# Nanobody mutations against a TlpA family disulfide reductase

The target is a bacterial TlpA family protein disulfide reductase: MKIKLPLTLFCLFLISCEKGDIEIFDSKPIFSSSLNGEWILVNYWADWCPPCIKEIPEIVSFSKKNPEVKVFAFNFDRLDAEDLRPQIKKFGITYPSMITHPKTLWGIETPKTLPATYFISPTGEIVFASLQPQDEASLSLIYRDLQNGV

The starting binder is a nanobody (VHH): EVQLVESGGGVVQPGGSLRLSCAASGFTFRKHLMSWVRQAPGKGPEWVSSIGPYGRASLYADSVKGRFTISRDNSKNTLYLQMNSLRPEDTALYYCARDDAGSSFRLDSLSFDHSSQGTLVTVSS

The site comprises a target strand (Val127 to Ser130), a loop (Leu131 to Asp135), a helix (Ala137 to Leu146) and their neighbours. Numbering is sequential along each chain, with no antibody scheme. Mutations are always in the binder, and every residue numbered above 125 belongs to the target. All structures and binding effects are model predictions, so experiments might show otherwise.

## Candidate 1

Leu33 to Trp, Arg56 to Lys and Ser58 to Arg come first. Leu33 rests against Ser138, Leu141 and Ile142, Arg56 makes backbone hydrogen bonds to Asp145 and Asn148, and Ser58 grazes Leu141.

This variant, set against the starting design, is a weaker predicted binder. It has no reliable placement on the target, possibly because tryptophan crowds the helix.

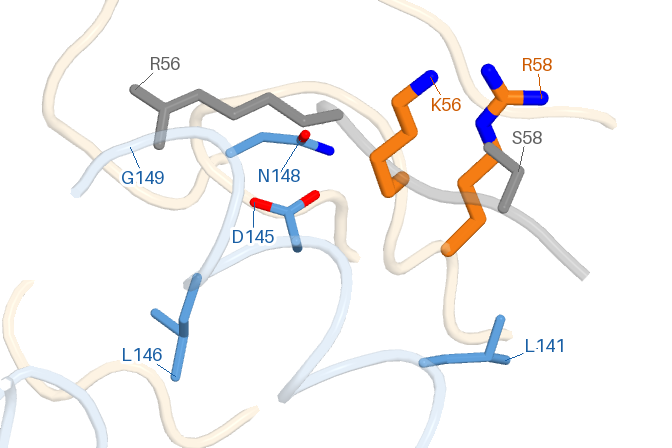
Arg56 to Lys and Ser58 to Arg near Leu141, Asp145 and Asn148, with old side chains gray, new ones orange and target residues blue. These views use one predicted model apiece and draw its polar contacts as dashes; some don't hold up in repeat predictions, and the text doesn't count them.

## Candidate 2

Tyr54 to Arg joins Ser58 to Thr and Gly102 to Pro. Tyr54 lies against Asp145 and Leu146, its backbone bonding to Asp145. Ser58 brushes Leu141, and Gly102 brushes Asp135.

With these mutations, the modelled binder appears to bind more tightly and becomes the running best. Arg54 keeps the backbone bond and the Leu146 contact, Thr58 remains peripheral, and Pro102 has no lasting partner. Elsewhere, Lys31 and His32 gain hydrogen bonds to the backbones of Ile126 and Ala129, and Pro53 reaches Ile142. These gains may outweigh Arg56 losing its Asn148 bond.

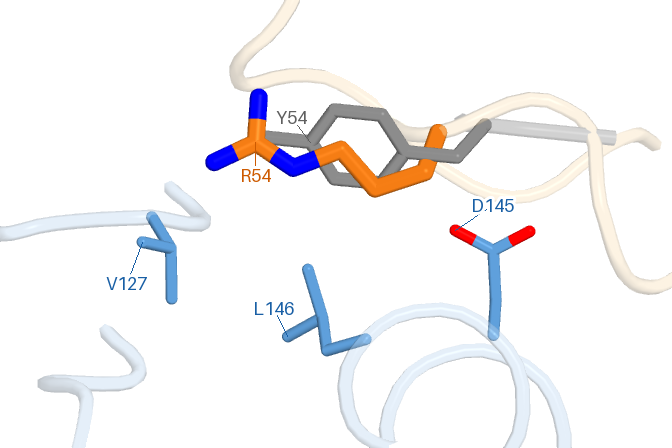
Tyr54 to Arg beside Val127, Asp145 and Leu146.

## Candidate 3

The mutations are Ala57 to Lys, Thr58 to Met and Leu59 to Tyr. All three old residues touch Leu141, Thr58 only lightly, and Ala57's backbone bonds to Asp145.

Should they be adopted, the target is expected to be held far more weakly. No dependable complex emerges, and three larger side chains may not fit along the helix.

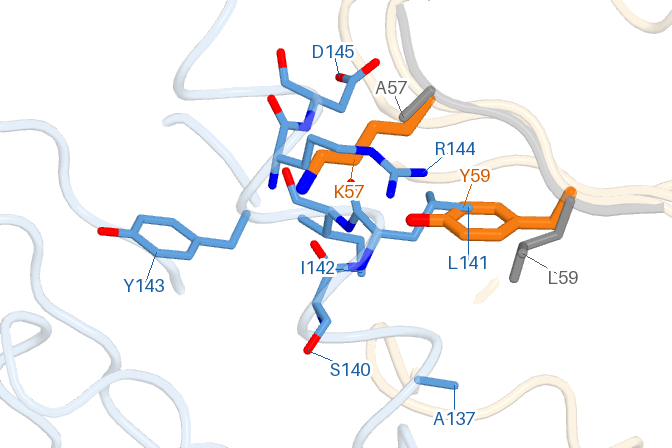
Ala57 to Lys and Leu59 to Tyr, overlaid on the earlier pose, near Ala137, Leu141 and Asp145.

## Candidate 4

Arg56 to Gln, Ala57 to Asn and Leu107 to Met come together. Arg56 and Ala57 bond to Asp145 through their backbones, while Leu107 touches the target's Lys54 and Pro133.

This variant, set against the running best, is a far weaker predicted binder. Its placement is uncertain, perhaps because the loop around Asp145 is disturbed.

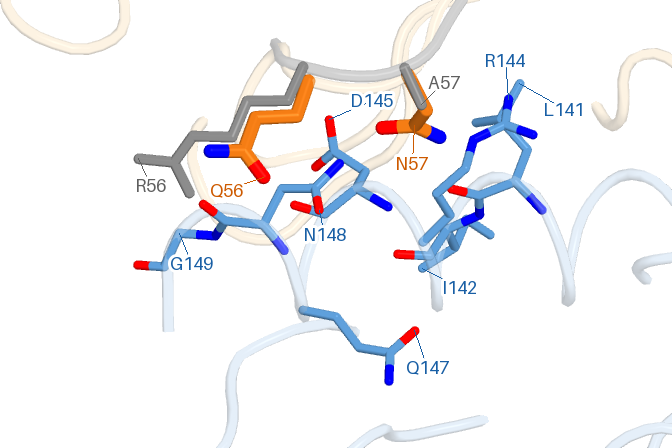
Arg56 to Gln and Ala57 to Asn, overlaid on the earlier pose, near Leu141, Asp145 and Asn148.

## Candidate 5

Lys31 to Arg accompanies Ser109 to Glu and Phe112 to Asp. Lys31 bonds to the Ile126 and Ala129 backbones and leans on Ile126 and Val127. Ser109 touches Pro133, and Phe112 has no regular partner.

With these mutations, the modelled binder appears to bind more tightly, and all three carry forward. Arg31 keeps both bonds but loses the packing, and neither new acid steadily engages the target. The contacts do not explain the gain.

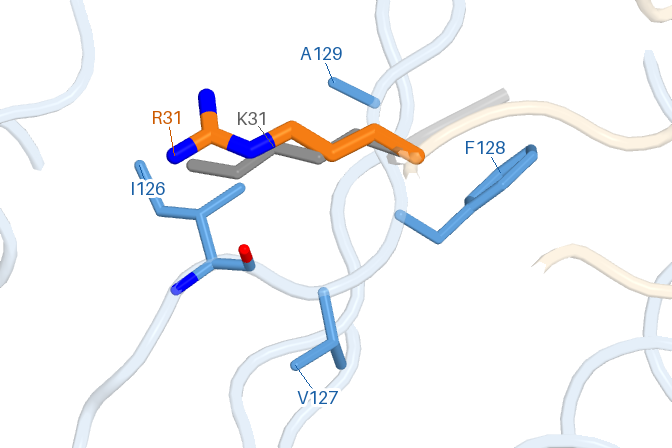
Lys31 to Arg beside Ile126, Val127 and Ala129.

## Candidate 6

This candidate combines Arg31 to Val, Gly52 to Arg and Arg98 to Asn. Arg31 bonds to Ile126 and Ala129, Gly52 skims Leu141 and Asp145, and Arg98 skims Gln132.

Should these be adopted, the predicted hold on the target will be far weaker. No convincing binding position remains. Valine cannot form side-chain hydrogen bonds, and arginine may lack room at position 52.

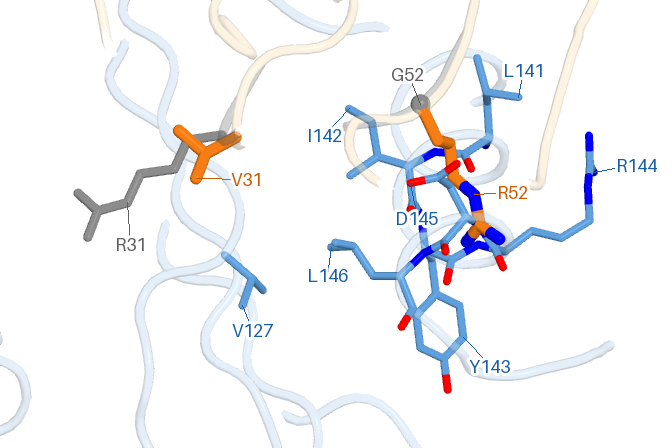
Arg31 to Val and Gly52 to Arg, overlaid on the earlier pose, with Val127, Leu141 and Asp145.

## Candidate 7

The mutations are Ser50 to Arg, Pro53 to Gly and Ser103 to Gly. Ser50 grazes Leu141, Pro53 nestles against Phe128, Ile142, Asp145 and Leu146, and Ser103 hydrogen-bonds to Asp135.

The variant, set against the running best, is a much weaker computed binder and cannot be placed reliably. The glycines plausibly loosen two loops while removing useful side chains.

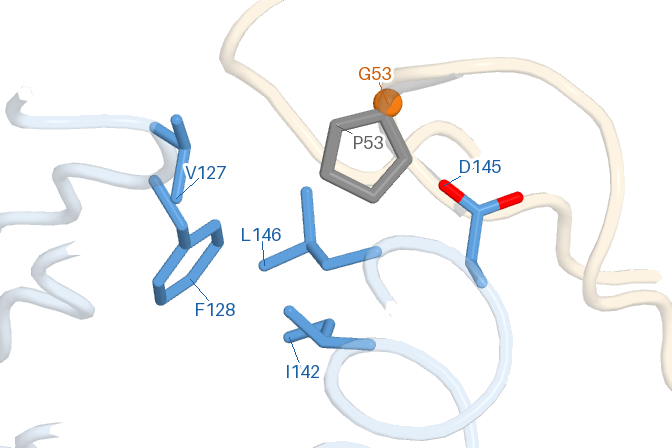
Pro53 to Gly, overlaid on the earlier pose, near Phe128, Ile142 and Leu146.

## Candidate 8

Gly55 to His joins Arg56 to Val and Thr58 to Glu. The backbones of Gly55 and Arg56 bond to Asp145, and that of Thr58 to Arg144.

With these mutations, the modelled binder appears to bind far less tightly. Its position is unresolved, and the turn around Asp145 may need backbone angles that favor glycine.

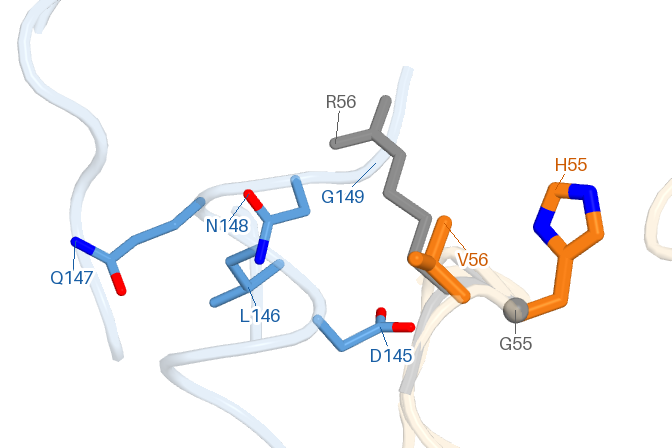
Arg56 to Val and Gly55 to His beside Asp145 and Asn148.

## Candidate 9

Arg56 to Pro comes with Arg106 to Tyr and Asp113 to Glu. Arg56's backbone bonds to Asp145, Arg106 has no lasting contact, and Asp113 brushes Gln132.

Should they be adopted, the target is predicted to be held more weakly. Pro56 touches Asn148 and the binder's Arg54 reaches Gly149, while contacts at 106 and 113 are unchanged. Proline lacks a backbone NH, and the lost Asp145 bond is the likely cost.

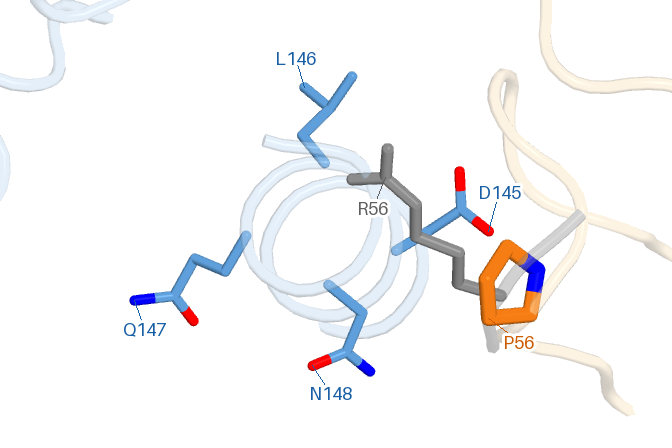
Arg56 to Pro beside Asp145 and Asn148.

## Candidate 10

This candidate makes Gly55 to Asn, Arg56 to Glu and Ser103 to Arg. The first two positions bond to Asp145, and Ser103 holds Asp135 through both backbone and side chain.

The variant, set against the running best, is a far weaker predicted binder. The Asp145 bonds survive and Glu56 reaches Asn148 and Gly149, but Arg103 scarcely meets Asp135. Ala57 also leaves Arg144, and Ala101 leaves Gln134. Losing the serine's bonds and putting an acid beside Asp145 may both hurt.

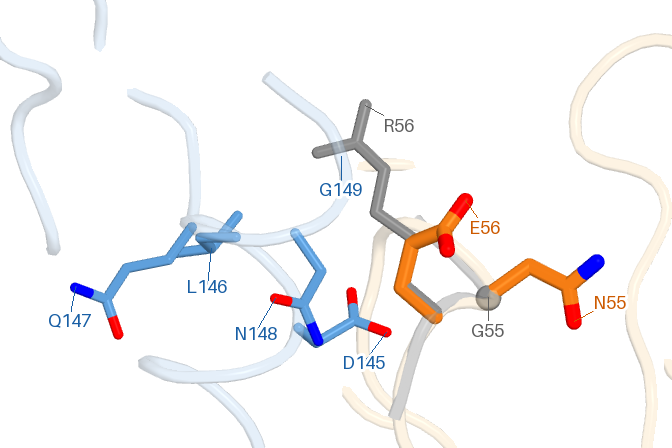
Arg56 to Glu and Gly55 to Asn near Asp145, Asn148 and Gly149.

## Candidate 11

The mutations are Gly55 to Phe, Ala57 to Ser and Arg106 to Lys. Gly55 and Ala57 bond to Asp145, Ala57 also touches Arg144, and Arg106 has no regular partner.

With them, the modelled binder appears to bind much less tightly. Both bonds persist, Ser57 trades Arg144 for Leu141, and Leu33 loses Ser138, although the binder's His32 and Arg54 gain packing. These mixed changes explain little, and strain from replacing glycine is one possibility.

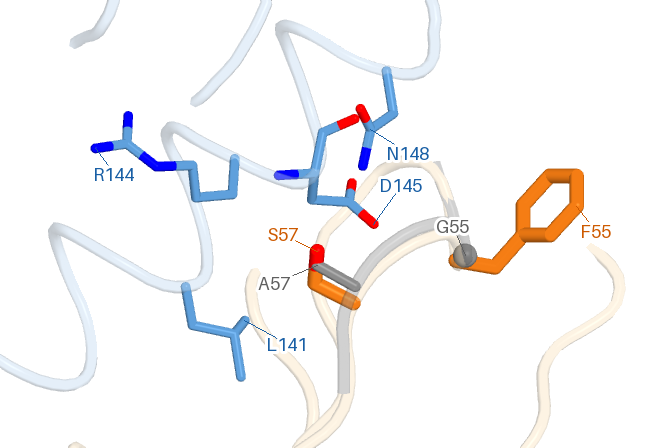
Ala57 to Ser and Gly55 to Phe near Leu141, Arg144 and Asp145.

## Candidate 12

Leu33 to Tyr accompanies Gly52 to Phe and Ser103 to Arg. Leu33 covers Ser138, Leu141 and Ile142, Gly52 skims the same helix, and Ser103 bonds to Asp135.

Should these be adopted, the target is expected to be held far more weakly. No trustworthy complex results, possibly because two aromatic rings push the helix away.

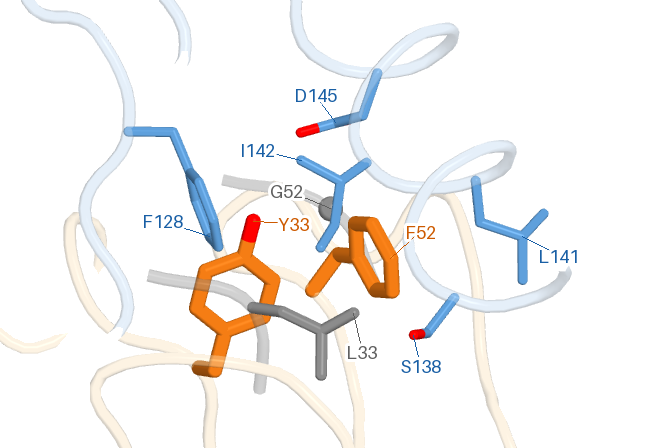
Leu33 to Tyr and Gly52 to Phe near Ser138, Leu141 and Ile142.

## Candidate 13

Arg31 to Lys, a reversion, joins Asp100 to Val and Glu109 to Asp. Arg31 bonds to Ile126 and Ala129, Asp100 grazes Gln132, and Glu109 has no lasting contact.

This variant, set against the running best, is a far stronger predicted binder and replaces it. Lys31 keeps both bonds and regains Val127, Asp109 brushes Gln132, and Val100 has no stable partner. Ser104 gains a hydrogen bond to the Pro133 backbone, suggesting a better-seated CDR3 loop, though no single mutation can be credited.

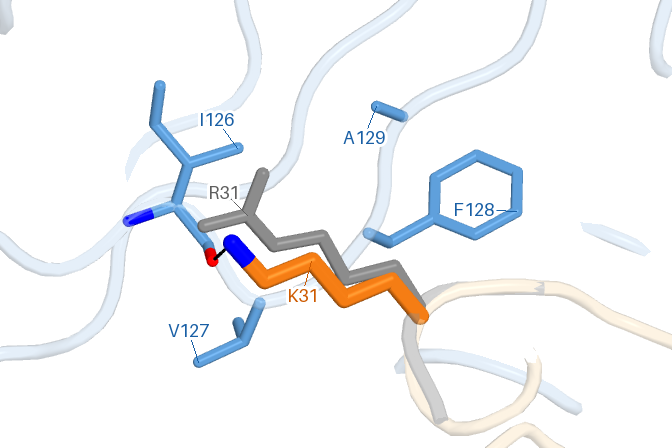
Arg31 to Lys beside Ile126, Val127 and Ala129.

## Candidate 14

This candidate combines Ala57 to Gln, Asp99 to Ser and Asp109 to Asn. Ala57 meets Arg144 and Asp145, and Asp109 brushes Gln132. Asp99 lies against Ser130 and Gln132, with a backbone bond to Gln134.

With these mutations, the modelled binder appears to bind far less tightly. Gln57 adds Leu141 and Asn109 bonds to Gln132, but Ser99 loses Ser130 and Leu33 loses Ser138. Those losses may reflect a poorer overall fit.

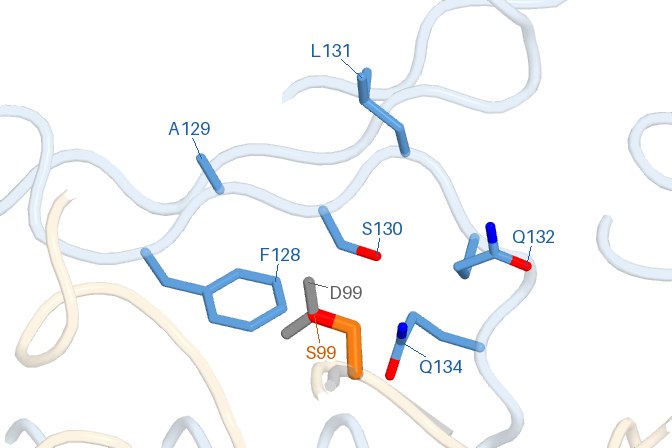
Asp99 to Ser near Ser130, Gln132 and Gln134.

## Candidate 15

The mutations are Ala57 to Ile, Ser103 to His and Asp112 to Asn. Ala57 meets Arg144 and Asp145, Ser103 bonds to Asp135, and Asp112 has no regular partner.

Should they be adopted, the predicted hold will be weaker. Ile57 adds Leu141 and Asn112 grazes Gln132, but His103 keeps only the backbone bond to Asp135, and Ser104 releases Pro133. The lost hydrogen bonds probably outweigh the extra packing.

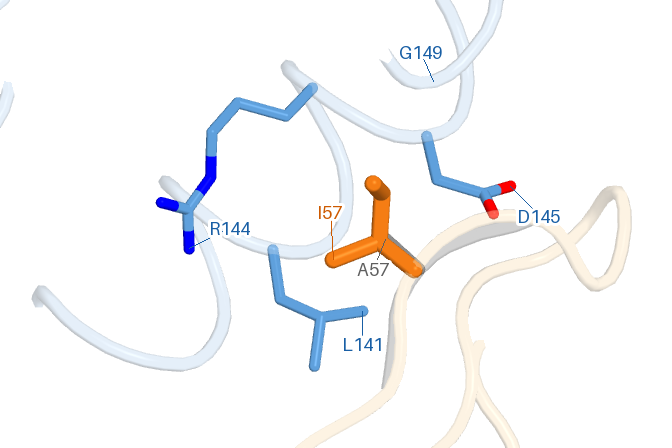
Ala57 to Ile beside Leu141, Arg144 and Asp145.

## Candidate 16

Arg54 to Gln joins Thr58 to Gln and Arg98 to Lys. Arg54 bonds to Asp145 and touches Leu146, Thr58 skims Leu141 and Arg144, and Arg98 skims Gln132.

The variant is predicted to be about equivalent to the running best, which stays. Gln54 loses Leu146 but retains the Asp145 bond, and the other two remain marginal. Because that bond uses the backbone, position 54 probably tolerates some variety.

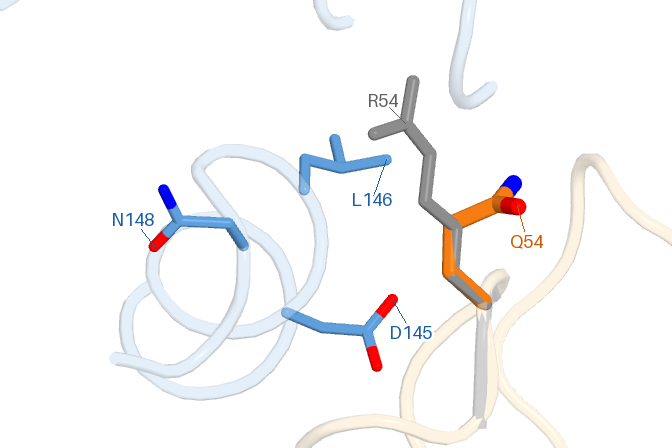
Arg54 to Gln near Asp145, Leu146 and Asn148.

## Candidate 17

Gly55 to Pro comes with Leu59 to Arg and Asp109 to Trp. Gly55 bonds to Asp145, Leu59 rests on Ala137 and Leu141, and Asp109 brushes Gln132.

With these mutations, the modelled binder appears to bind far less tightly and has no reliable placement. Likely causes are proline's missing NH and a charge facing nonpolar helix residues.

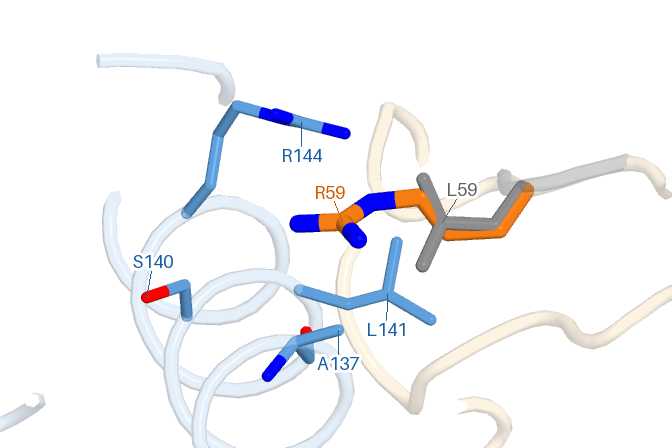
Leu59 to Arg, overlaid on the earlier pose, near Ala137, Leu141 and Arg144.

## What the target wants

The overall best design is candidate 13: EVQLVESGGGVVQPGGSLRLSCAASGFTFRKHLMSWVRQAPGKGPEWVSSIGPRGRATLYADSVKGRFTISRDNSKNTLYLQMNSLRPEDTALYYCARDVAPSSFRLDDLSDDHSSQGTLVTVSS

It carries Tyr54 to Arg, Ser58 to Thr, Asp100 to Val, Gly102 to Pro, Ser109 to Asp and Phe112 to Asp, and is predicted to bind far more strongly than the start.

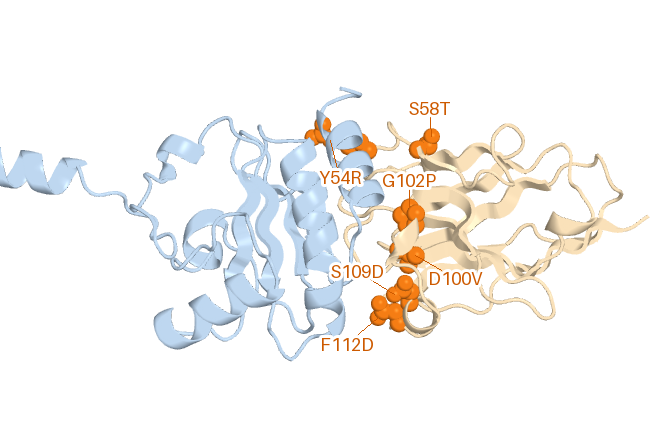
The final complex, with the target pale blue, the binder pale orange and side chains that differ from the start as orange spheres.

The predictions favor a binder loop whose backbone at positions 54 to 57 hydrogen-bonds to Asp145, with glycine at 55, arginine at 56 and alanine at 57. Moderately sized nonpolar residues (Leu33, Pro53 and Leu59) cover the helix. Lys31 and His32 bond to the target's backbone around its strand, while short polar residues (Asp99, Ser103 and Ser104) hold its loop. The binder's Arg106 remains near the target's Lys54, a possible repulsion.

Because mutations come in groups, individual preferences remain inferences. The predictions argue against bulky residues at 33 and 52, proline at 55 or 56, a charge at 59, and replacing Gly55, Ala57 or Ser103.